Recognizing a helical-repeat face: a nanobody against a HEAT repeat protein

The target is a HEAT repeat domain-containing protein from a Cloacimonadota bacterium, and the surface covered here is built mostly from helices, with a loop-like tail at the end of the chain. HEAT repeats are pairs of helices that stack side by side into an elongated scaffold. The covered surface has a greasy, aromatic part, with W67, F71, F98 and F100 on helices. Beside it lie polar and charged groups: R36 and D105 on helices, and K112 and D116 in the tail.

Target sequence: MKKDIKEEFIHLSLRYIDGIKNGPLSRSNAACKKLRQICKVKCESDDKGHKFFSELIAHDEPAVRLWAATFLYLSDPIAATAEFQALEKLRVSHVSAFAFGSLLDIKNGNYKIIFD

The binder is a nanobody, a single antibody domain that reaches its target mainly through three loops, CDR1, CDR2 and CDR3. Residues are numbered sequentially along each chain as shown.

Starting binder sequence: EVQLVESGGGLVQPGGSLRLSCVGSGRTISKYSMGWYRQAPGQEPEFLARISWGGIIYYADSVKGRFTISRDLAKSTVYLQMDYLKPEDTAVYYCNAIRTSYPEQAWGQGTQVTVSS

Predicted complex (target, then binder):
Amino acid sequence: MKKDIKEEFIHLSLRYIDGIKNGPLSRSNAACKKLRQICKVKCESDDKGHKFFSELIAHDEPAVRLWAATFLYLSDPIAATAEFQALEKLRVSHVSAFAFGSLLDIKNGNYKIIFD
Amino acid sequence: EVQLVESGGGLVQPGGSLRLSCVGSGRTISKYSMGWYRQAPGQEPEFLARISWGGIIYYADSVKGRFTISRDLAKSTVYLQMDYLKPEDTAVYYCNAIRTSYPEQAWGQGTQVTVSS
Repeated sequence: MKKDIKEEFIHLSLRYIDGIKNGPLSRSNAACKKLRQICKVKCESDDKGHKFFSELIAHDEPAVRLWAATFLYLSDPIAATAEFQALEKLRVSHVSAFAFGSLLDIKNGNYKIIFD
Repeated sequence: EVQLVESGGGLVQPGGSLRLSCVGSGRTISKYSMGWYRQAPGQEPEFLARISWGGIIYYADSVKGRFTISRDLAKSTVYLQMDYLKPEDTAVYYCNAIRTSYPEQAWGQGTQVTVSS
């Protein structure tokens, strides 16, 4: 069975938010680890993941857009910032809290992408 | 990963004050953006206040002027001072820790605040 990396990113983003909303939080932590690996590979590619993340910030699910915007910042900080602003205004408590935190980091020059 | 424990909730009369604490362990909270939320039965969680890892503070309009977020990095603790409490403030209060560019989010178990005459 072939895995589409875009579909895997979407699936993991949904598992991430499901664990936060419905538990267990360990589900979200596990999804987060796998998402970071996908994002690291894409950010290290020639376009720094620009095409991959730009397509994903158009997704219907706010959690997918949140993860995409987080790493799109490396190649397109204007588009990523605009998406964080849109996510913050949705008042989806978990996603909006994360988006607001990212906007604060951006505002203060503290936004850094780390794949540790 | 960071683990969070809230405390300081309880029963208070309208107009009263409470100070909530959120103690972080496992990692220092200095690298996290820390926030407070509340959830009343049958409702979505509501954002209240946030302090970025660089110290920038933001409040929801519903609590501006009544609630104050602060932190003590030496004690790995975040506080929410709640003044002029109203029955509408009755909820379970949660703290959370977000490390945005290393996407990590942790939530505490919550502490009950009840404002009742």

In the starting model, the binder's CDR3 does much of the work. I98 and T100 touch target F98, S101 and Y102 meet the tail, Y102 also reaches R36, P103 sits against R36, W67 and F71, and Q105 hydrogen-bonds to Y16. From CDR2, R50 and Y58 rest against F100, I56 meets L104, and W53 reaches D105 and N110. The framework residue W107 covers I20, L25 and H94.

All structures and all verdicts on binding here are computed estimates of interface quality; no experiment stands behind them. Each design is compared with the running best, which at first is the starting binder.

1. When P103V and Q105L are applied together in CDR3, predicted contact with the target should persist about unchanged, and the running best stays as it was. P103 lies against target residues R36, W67 and F71, while Q105 hydrogen-bonds to Y16. The model gives neither new side chain a reliable placement, so the contacts cannot settle the matter. Valine is at least still nonpolar, like proline, which probably suits W67 and F71, whereas leucine's side chain cannot replace glutamine's hydrogen bond.

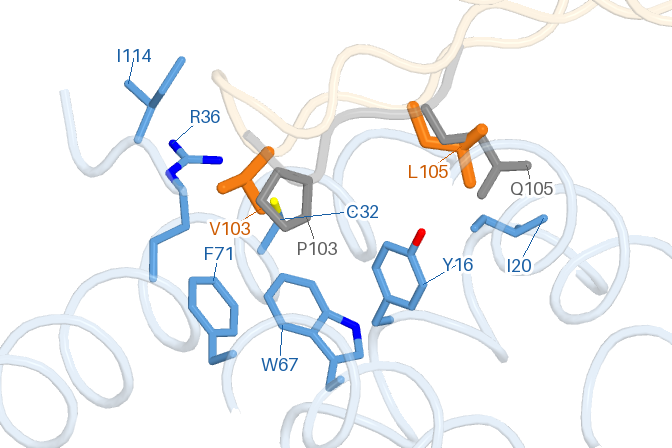
P103V and Q105L laid onto the earlier design's pose, with the old side chains gray, the new ones orange and target residues including Y16, R36, W67 and F71 blue. Throughout, dashed lines are the polar contacts of just the one model drawn; the text counts only contacts that most of the models share.

2. Swap in Y102I and P103E and the binder ends up, by prediction, a weaker binder than the running best, which is kept. Both positions are in CDR3. Y102 hydrogen-bonds to R36 and also touches I114 and D116; P103 lies against R36, W67 and F71. Neither replacement is placed with confidence. A likely contributor is the negative charge that glutamate brings toward the aromatic rings of W67 and F71, but the two swaps are not separated here.

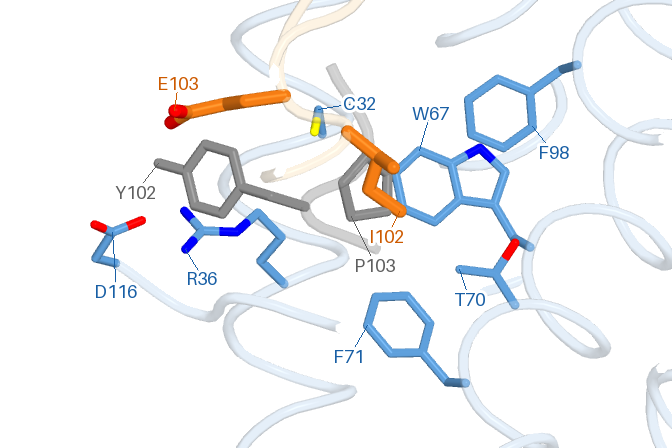
Y102I and P103E near target residues R36, W67, F71 and D116.

3. Binding to the target after Y58G in CDR2 and Y102E in CDR3: reduced, tentatively, in the prediction, so the running best does not change. Y58 rests its ring against target F100, and glycine has no side chain to do the same. Y102 spans R36, I114 and D116, and glutamate puts a negative charge in a neighborhood that holds both a positive and a negative residue. With no dependable pose for either replacement, the loss of the ring at 58 is a reasonable suspect, not a proven cause.

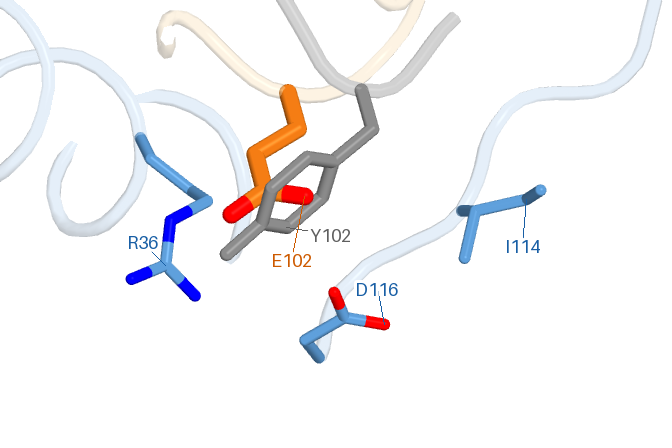
Y102E near target residues R36, I114 and D116.

4. The predicted binding of the Y102V, P103I variant to the target roughly parallels the running best, which stays in place. These CDR3 positions face the same target residues as before: R36, I114 and D116 for Y102, and R36, W67 and F71 for P103. Again the new side chains have no trustworthy placement. Isoleucine at 103, like valine before it, is nonpolar and seems to be tolerated beside W67 and F71, where the design carrying glutamate fared worse.

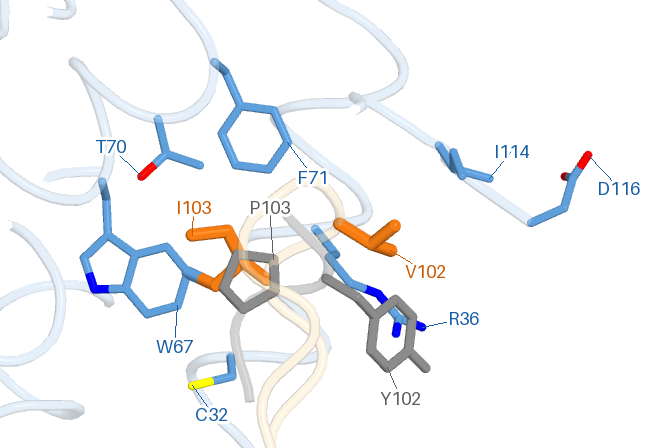
Y102V and P103I near target residues R36, W67, F71, I114 and D116.

5. Scored the P103F, Q105E variant; predicted verdict: beneficial, by a plain margin, and it becomes the running best. P103 had touched R36, W67 and F71. F103 instead spreads over Y16, L66, W67, T70, F71 and F98, a far wider nonpolar contact. At 105, glutamine's hydrogen bond to Y16 gives way to glutamate's hydrogen bonds to both Y16 and H94. Elsewhere Y58 gains L104, while Y102 loses its hydrogen bond to R36 and S101 its backbone pairing with I114. The large aromatic ring probably suits this greasy surface, though the two swaps arrive together and the credit cannot be divided.

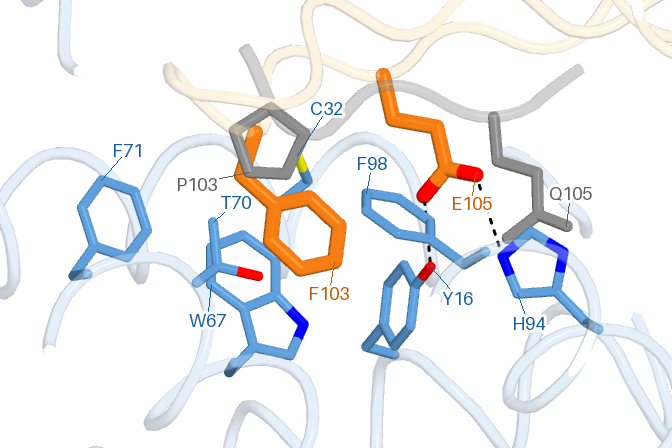
P103F and Q105E near target residues Y16, W67, F71, H94 and F98.

6. Where Y58T and Y102R are made, this binder's predicted affinity slips, and the running best with F103 and E105 is retained. Y58 in CDR2 now touches both F100 and L104, and Y102 in CDR3 touches R36, I114 and F115. Neither new side chain is placed reliably. Threonine is much smaller than tyrosine and has no ring to offer F100, while arginine brings a positive charge near the target's own R36. Either could plausibly contribute, and nothing here tells them apart.

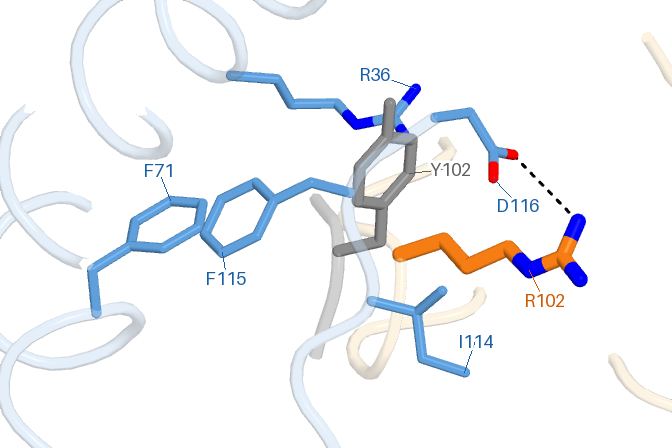
Y102R near target residues R36, F71, I114, F115 and D116.

7. When F103L is applied alone, predicted contact with the target should weaken plainly, so F103 is kept. This CDR3 ring touches Y16, L66, W67, T70, F71 and F98. Leucine is also nonpolar, but it is smaller and not aromatic, and the model finds no firm placement for it. As a single swap, this is clear evidence within the predictions that the phenylalanine matters, probably because its size and ring suit an aromatic surface.

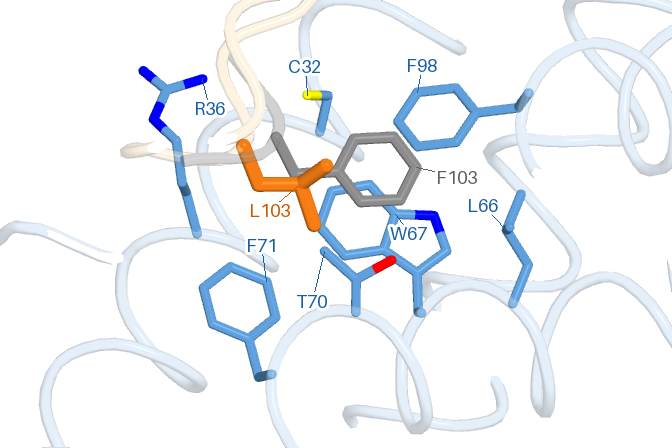
F103L near target residues L66, W67, T70, F71 and F98.

8. Swap in I98S and S101A and the binder ends up a weaker binder by prediction, leaving the running best unchanged. Both positions are in CDR3. I98 rests against target F98, and serine keeps only a faint contact there. S101 hydrogen-bonds to the backbone of K112 and touches Y111; A101 stays beside K112 and gains backbone pairing with K112 and I114. R50 also forms a salt bridge with D105, while Y37 loses H94. Since the tail contacts largely survive, the small polar serine facing F98 is the likelier weakness, though the pair is not separated.

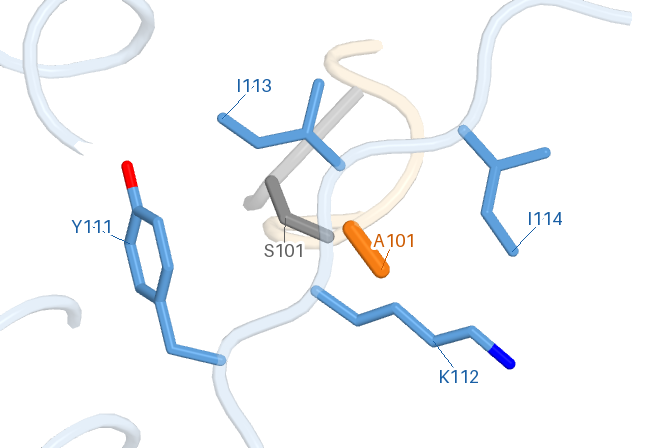
S101A near target residues Y111, K112, I113 and I114.

9. Binding to the target after T100K in CDR3: reduced, tentatively, by a plain margin in the prediction, and T100 is retained. T100 touches F98 and S102. K100 keeps F98, loses S102, and gains Y111 along with a salt bridge to D105. Opposite charges normally attract, so the new contacts at this position do not explain the result. Small losses nearby, including F103's contact with Y16, may be part of it.

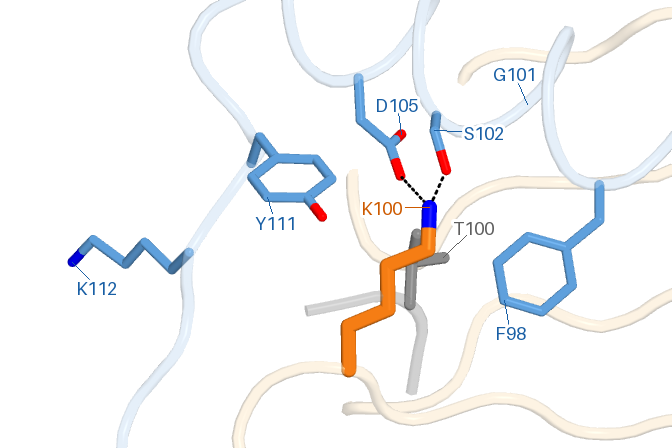
T100K near target residues F98, S102, D105 and Y111.

10. The predicted binding of the S101A, Y102G variant to the target far outperforms the running best, and the design takes over that place. A101 gives up the side-chain hydrogen bond to K112's backbone but touches Y111, K112 and I113. G102 loses tyrosine's contacts with R36, I114 and F115, yet its own backbone hydrogen-bonds to R36. Elsewhere, R27 in CDR1 now forms a salt bridge with D116, while E104 comes near that same negative residue, and Y37 loses H94. The new pairing of opposite charges at D116 may help explain the gain. S101A appeared earlier in a weaker design, but with I98S beside it, so neither swap can be credited alone.

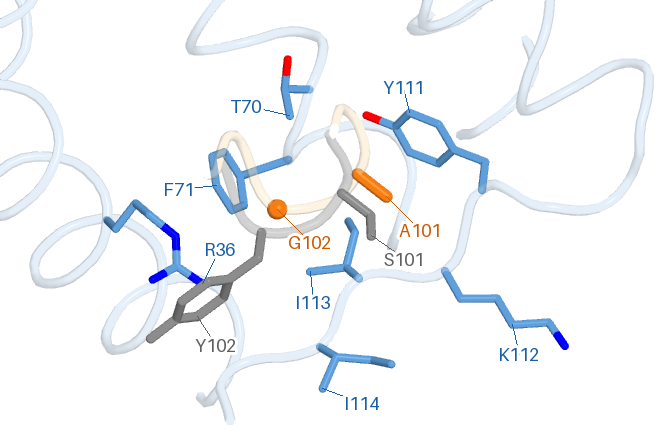
S101A and Y102G near target residues R36, Y111, K112 and I113.

11. Scored the R27Q, T100L variant; predicted verdict: detrimental, by a large margin, and the running best holds. R27 in CDR1 pairs with D116 by charge and also hydrogen-bonds to its backbone; Q27 makes no lasting contact. In CDR3, T100 hydrogen-bonds to D105 and touches F98, G101 and S102, whereas L100 keeps only F98 and G101. Both swaps remove polar partners from acidic target residues, which probably costs binding, though their shares are unknown. A regained contact between Y37 and H94 does not make up for it.

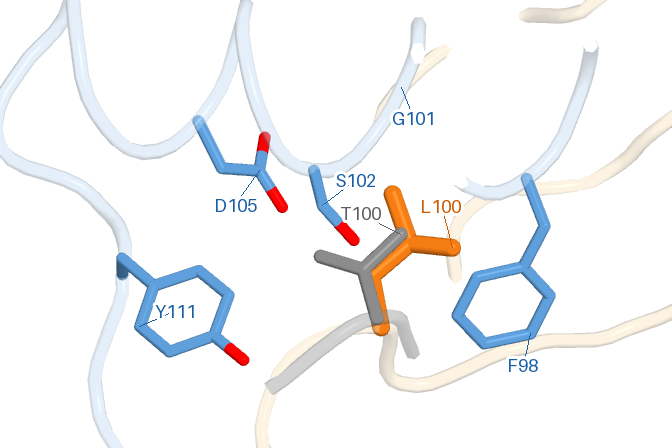
T100L near target residues F98, G101, S102, D105 and Y111.

12. Where S52W is made, this binder's predicted affinity climbs by a plain margin, and the design becomes the running best. S52, in CDR2, has no steady contact with the target. W52 covers A97, F100, G101 and L104. In the framework, Y37 gains L25 and a hydrogen bond to H94, and Q39 gains one to the backbone of N22. This is a single swap, so the gain belongs to it, most likely because a large aromatic side chain now fills a nonpolar area that serine left uncovered.

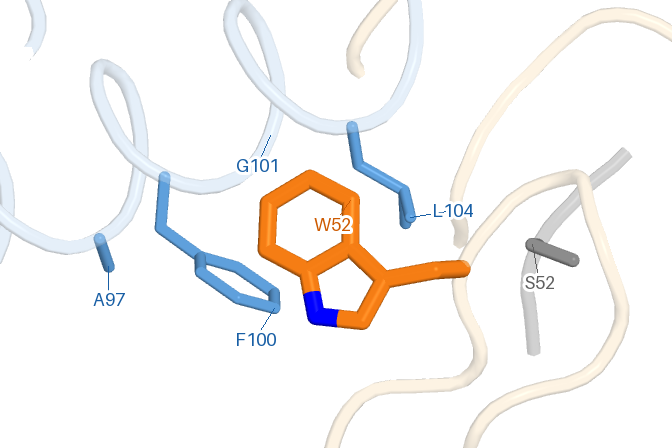
S52W near target residues A97, F100, G101 and L104.

13. When G102Q and F103L are applied, predicted contact with the target should weaken greatly, and the running best with W52 stays. G102 hydrogen-bonds to R36 through its backbone; Q102 gives that up and turns to the backbone of K112 and to I114. L103 keeps W67, T70, F71 and F98 but loses Y16 and L66. The smaller side chain at 103 probably contributes, in line with the earlier result for F103L alone, while the effect of G102Q remains unseparated.

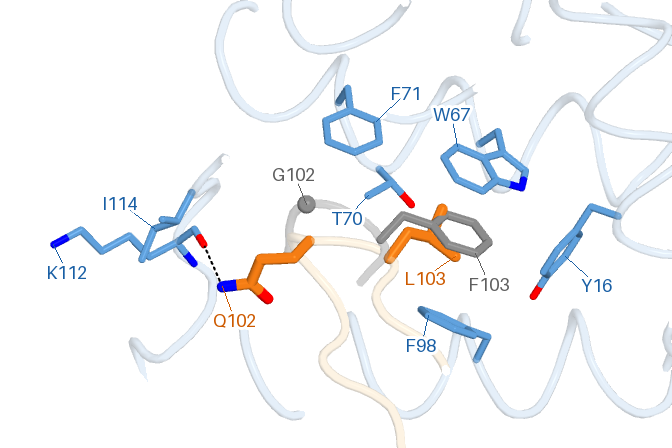
G102Q and F103L near target residues Y16, W67, F71, F98, K112 and I114.

14. Swap in A101W and E105I and the binder ends up a far weaker binder by prediction, so the running best is unchanged. A101 sits against Y111, K112 and I113 in the tail; W101 trades I113 for N110. E105 hydrogen-bonds to Y16 and H94, and I105 touches only Y16 and C32. The lost polar pairing at 105 is a plausible cost, since isoleucine's side chain cannot hydrogen-bond, but the bulky tryptophan may matter too.

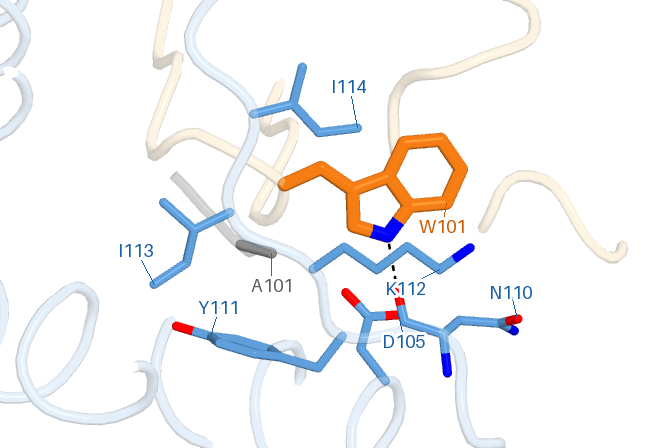
A101W near target residues N110, Y111, K112 and I113.

15. Binding to the target after I98F and F103M: greatly reduced, tentatively, in the prediction, and the running best stands. F98 of the binder still touches F98 of the target, and M103 still reaches Y16, L66, W67, T70, F71 and F98. The direct contacts therefore do not account for so large a drop. The visible losses are in CDR2, where W52 gives up A97 and L104 and I56 gives up L104.

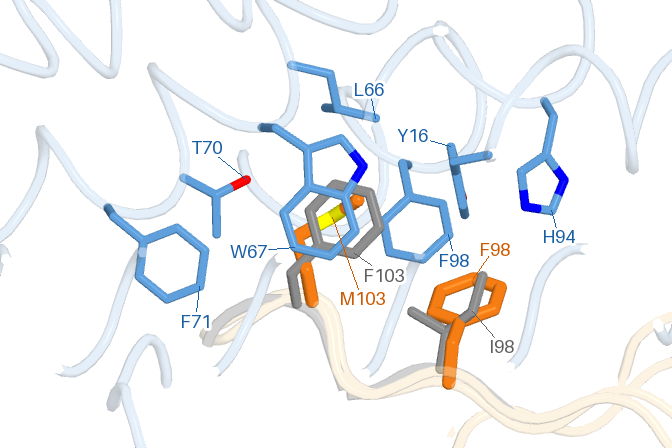
I98F and F103M near target residues Y16, W67, F71 and F98.

16. The predicted binding of the W52S, I98A variant to the target far underperforms the running best, which is kept. W52 covers A97, F100, G101 and L104, and I98 rests against F98. Neither replacement has a dependable placement. Both are much smaller than what they replace, so lost nonpolar cover is the probable reason. The direction agrees with the gain seen when S52W was made alone, though the share due to I98A is unknown.

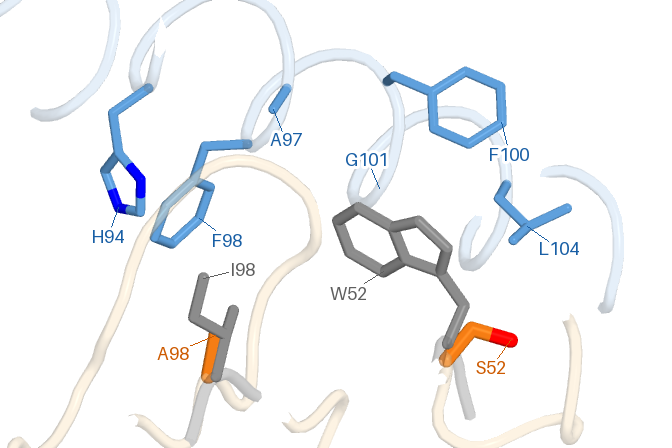
W52S and I98A laid onto the earlier design's pose, near target residues A97, F98, F100, G101 and L104.

The overall best is the design reached with S52W. It differs from the starting binder by S52W, S101A, Y102G, P103F and Q105E, and its predicted binding is far better than the start.

Final binder sequence: EVQLVESGGGLVQPGGSLRLSCVGSGRTISKYSMGWYRQAPGQEPEFLARIWWGGIIYYADSVKGRFTISRDLAKSTVYLQMDYLKPEDTAVYYCNAIRTAGFEEAWGQGTQVTVSS

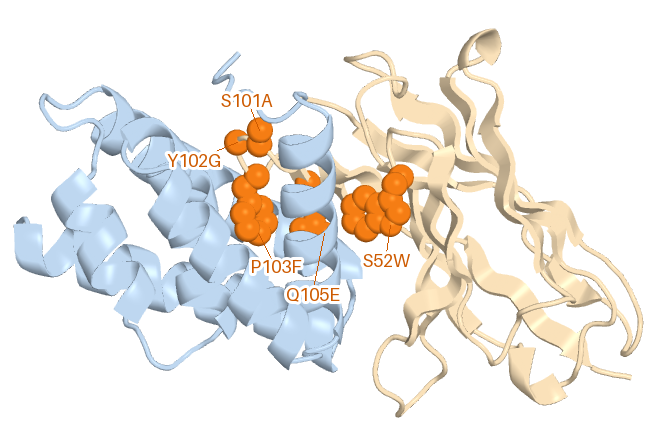
The whole final complex, with the target pale blue, the binder pale orange and the side chains that differ from the start shown as orange spheres.

What this target wants, as far as the predictions go, is broad aromatic cover on its greasy helices and well-matched polar partners around them. Position 103 favors phenylalanine against Y16, W67, F71 and F98. Leucine alone is weaker, and the design with methionine also falls, though I98F came with it. Position 52 favors tryptophan over A97, F100 and L104. At 58, tyrosine is the safer choice beside F100, since both designs that shrink it are weaker, each with a second swap. At 98, isoleucine is best kept: serine, alanine and phenylalanine all appear only in weaker designs, again in company.

The polar positions ask for more precision. Position 100 favors threonine, near F98 and D105; lysine alone is weaker despite its salt bridge. Position 105 seems to suit glutamate, facing Y16 and H94, and R27 appears worth keeping opposite D116, though no single swap tests either. Small residues at 101 and 102 belong to the strongest designs, with G102 meeting R36 through its backbone. What to avoid, on this evidence, is trimming the aromatic cover, placing a charge against W67 and F71, or assuming that one added salt bridge will repay what a swap disturbs. E104, close to the like-charged D116, is untested and remains a possible weak spot.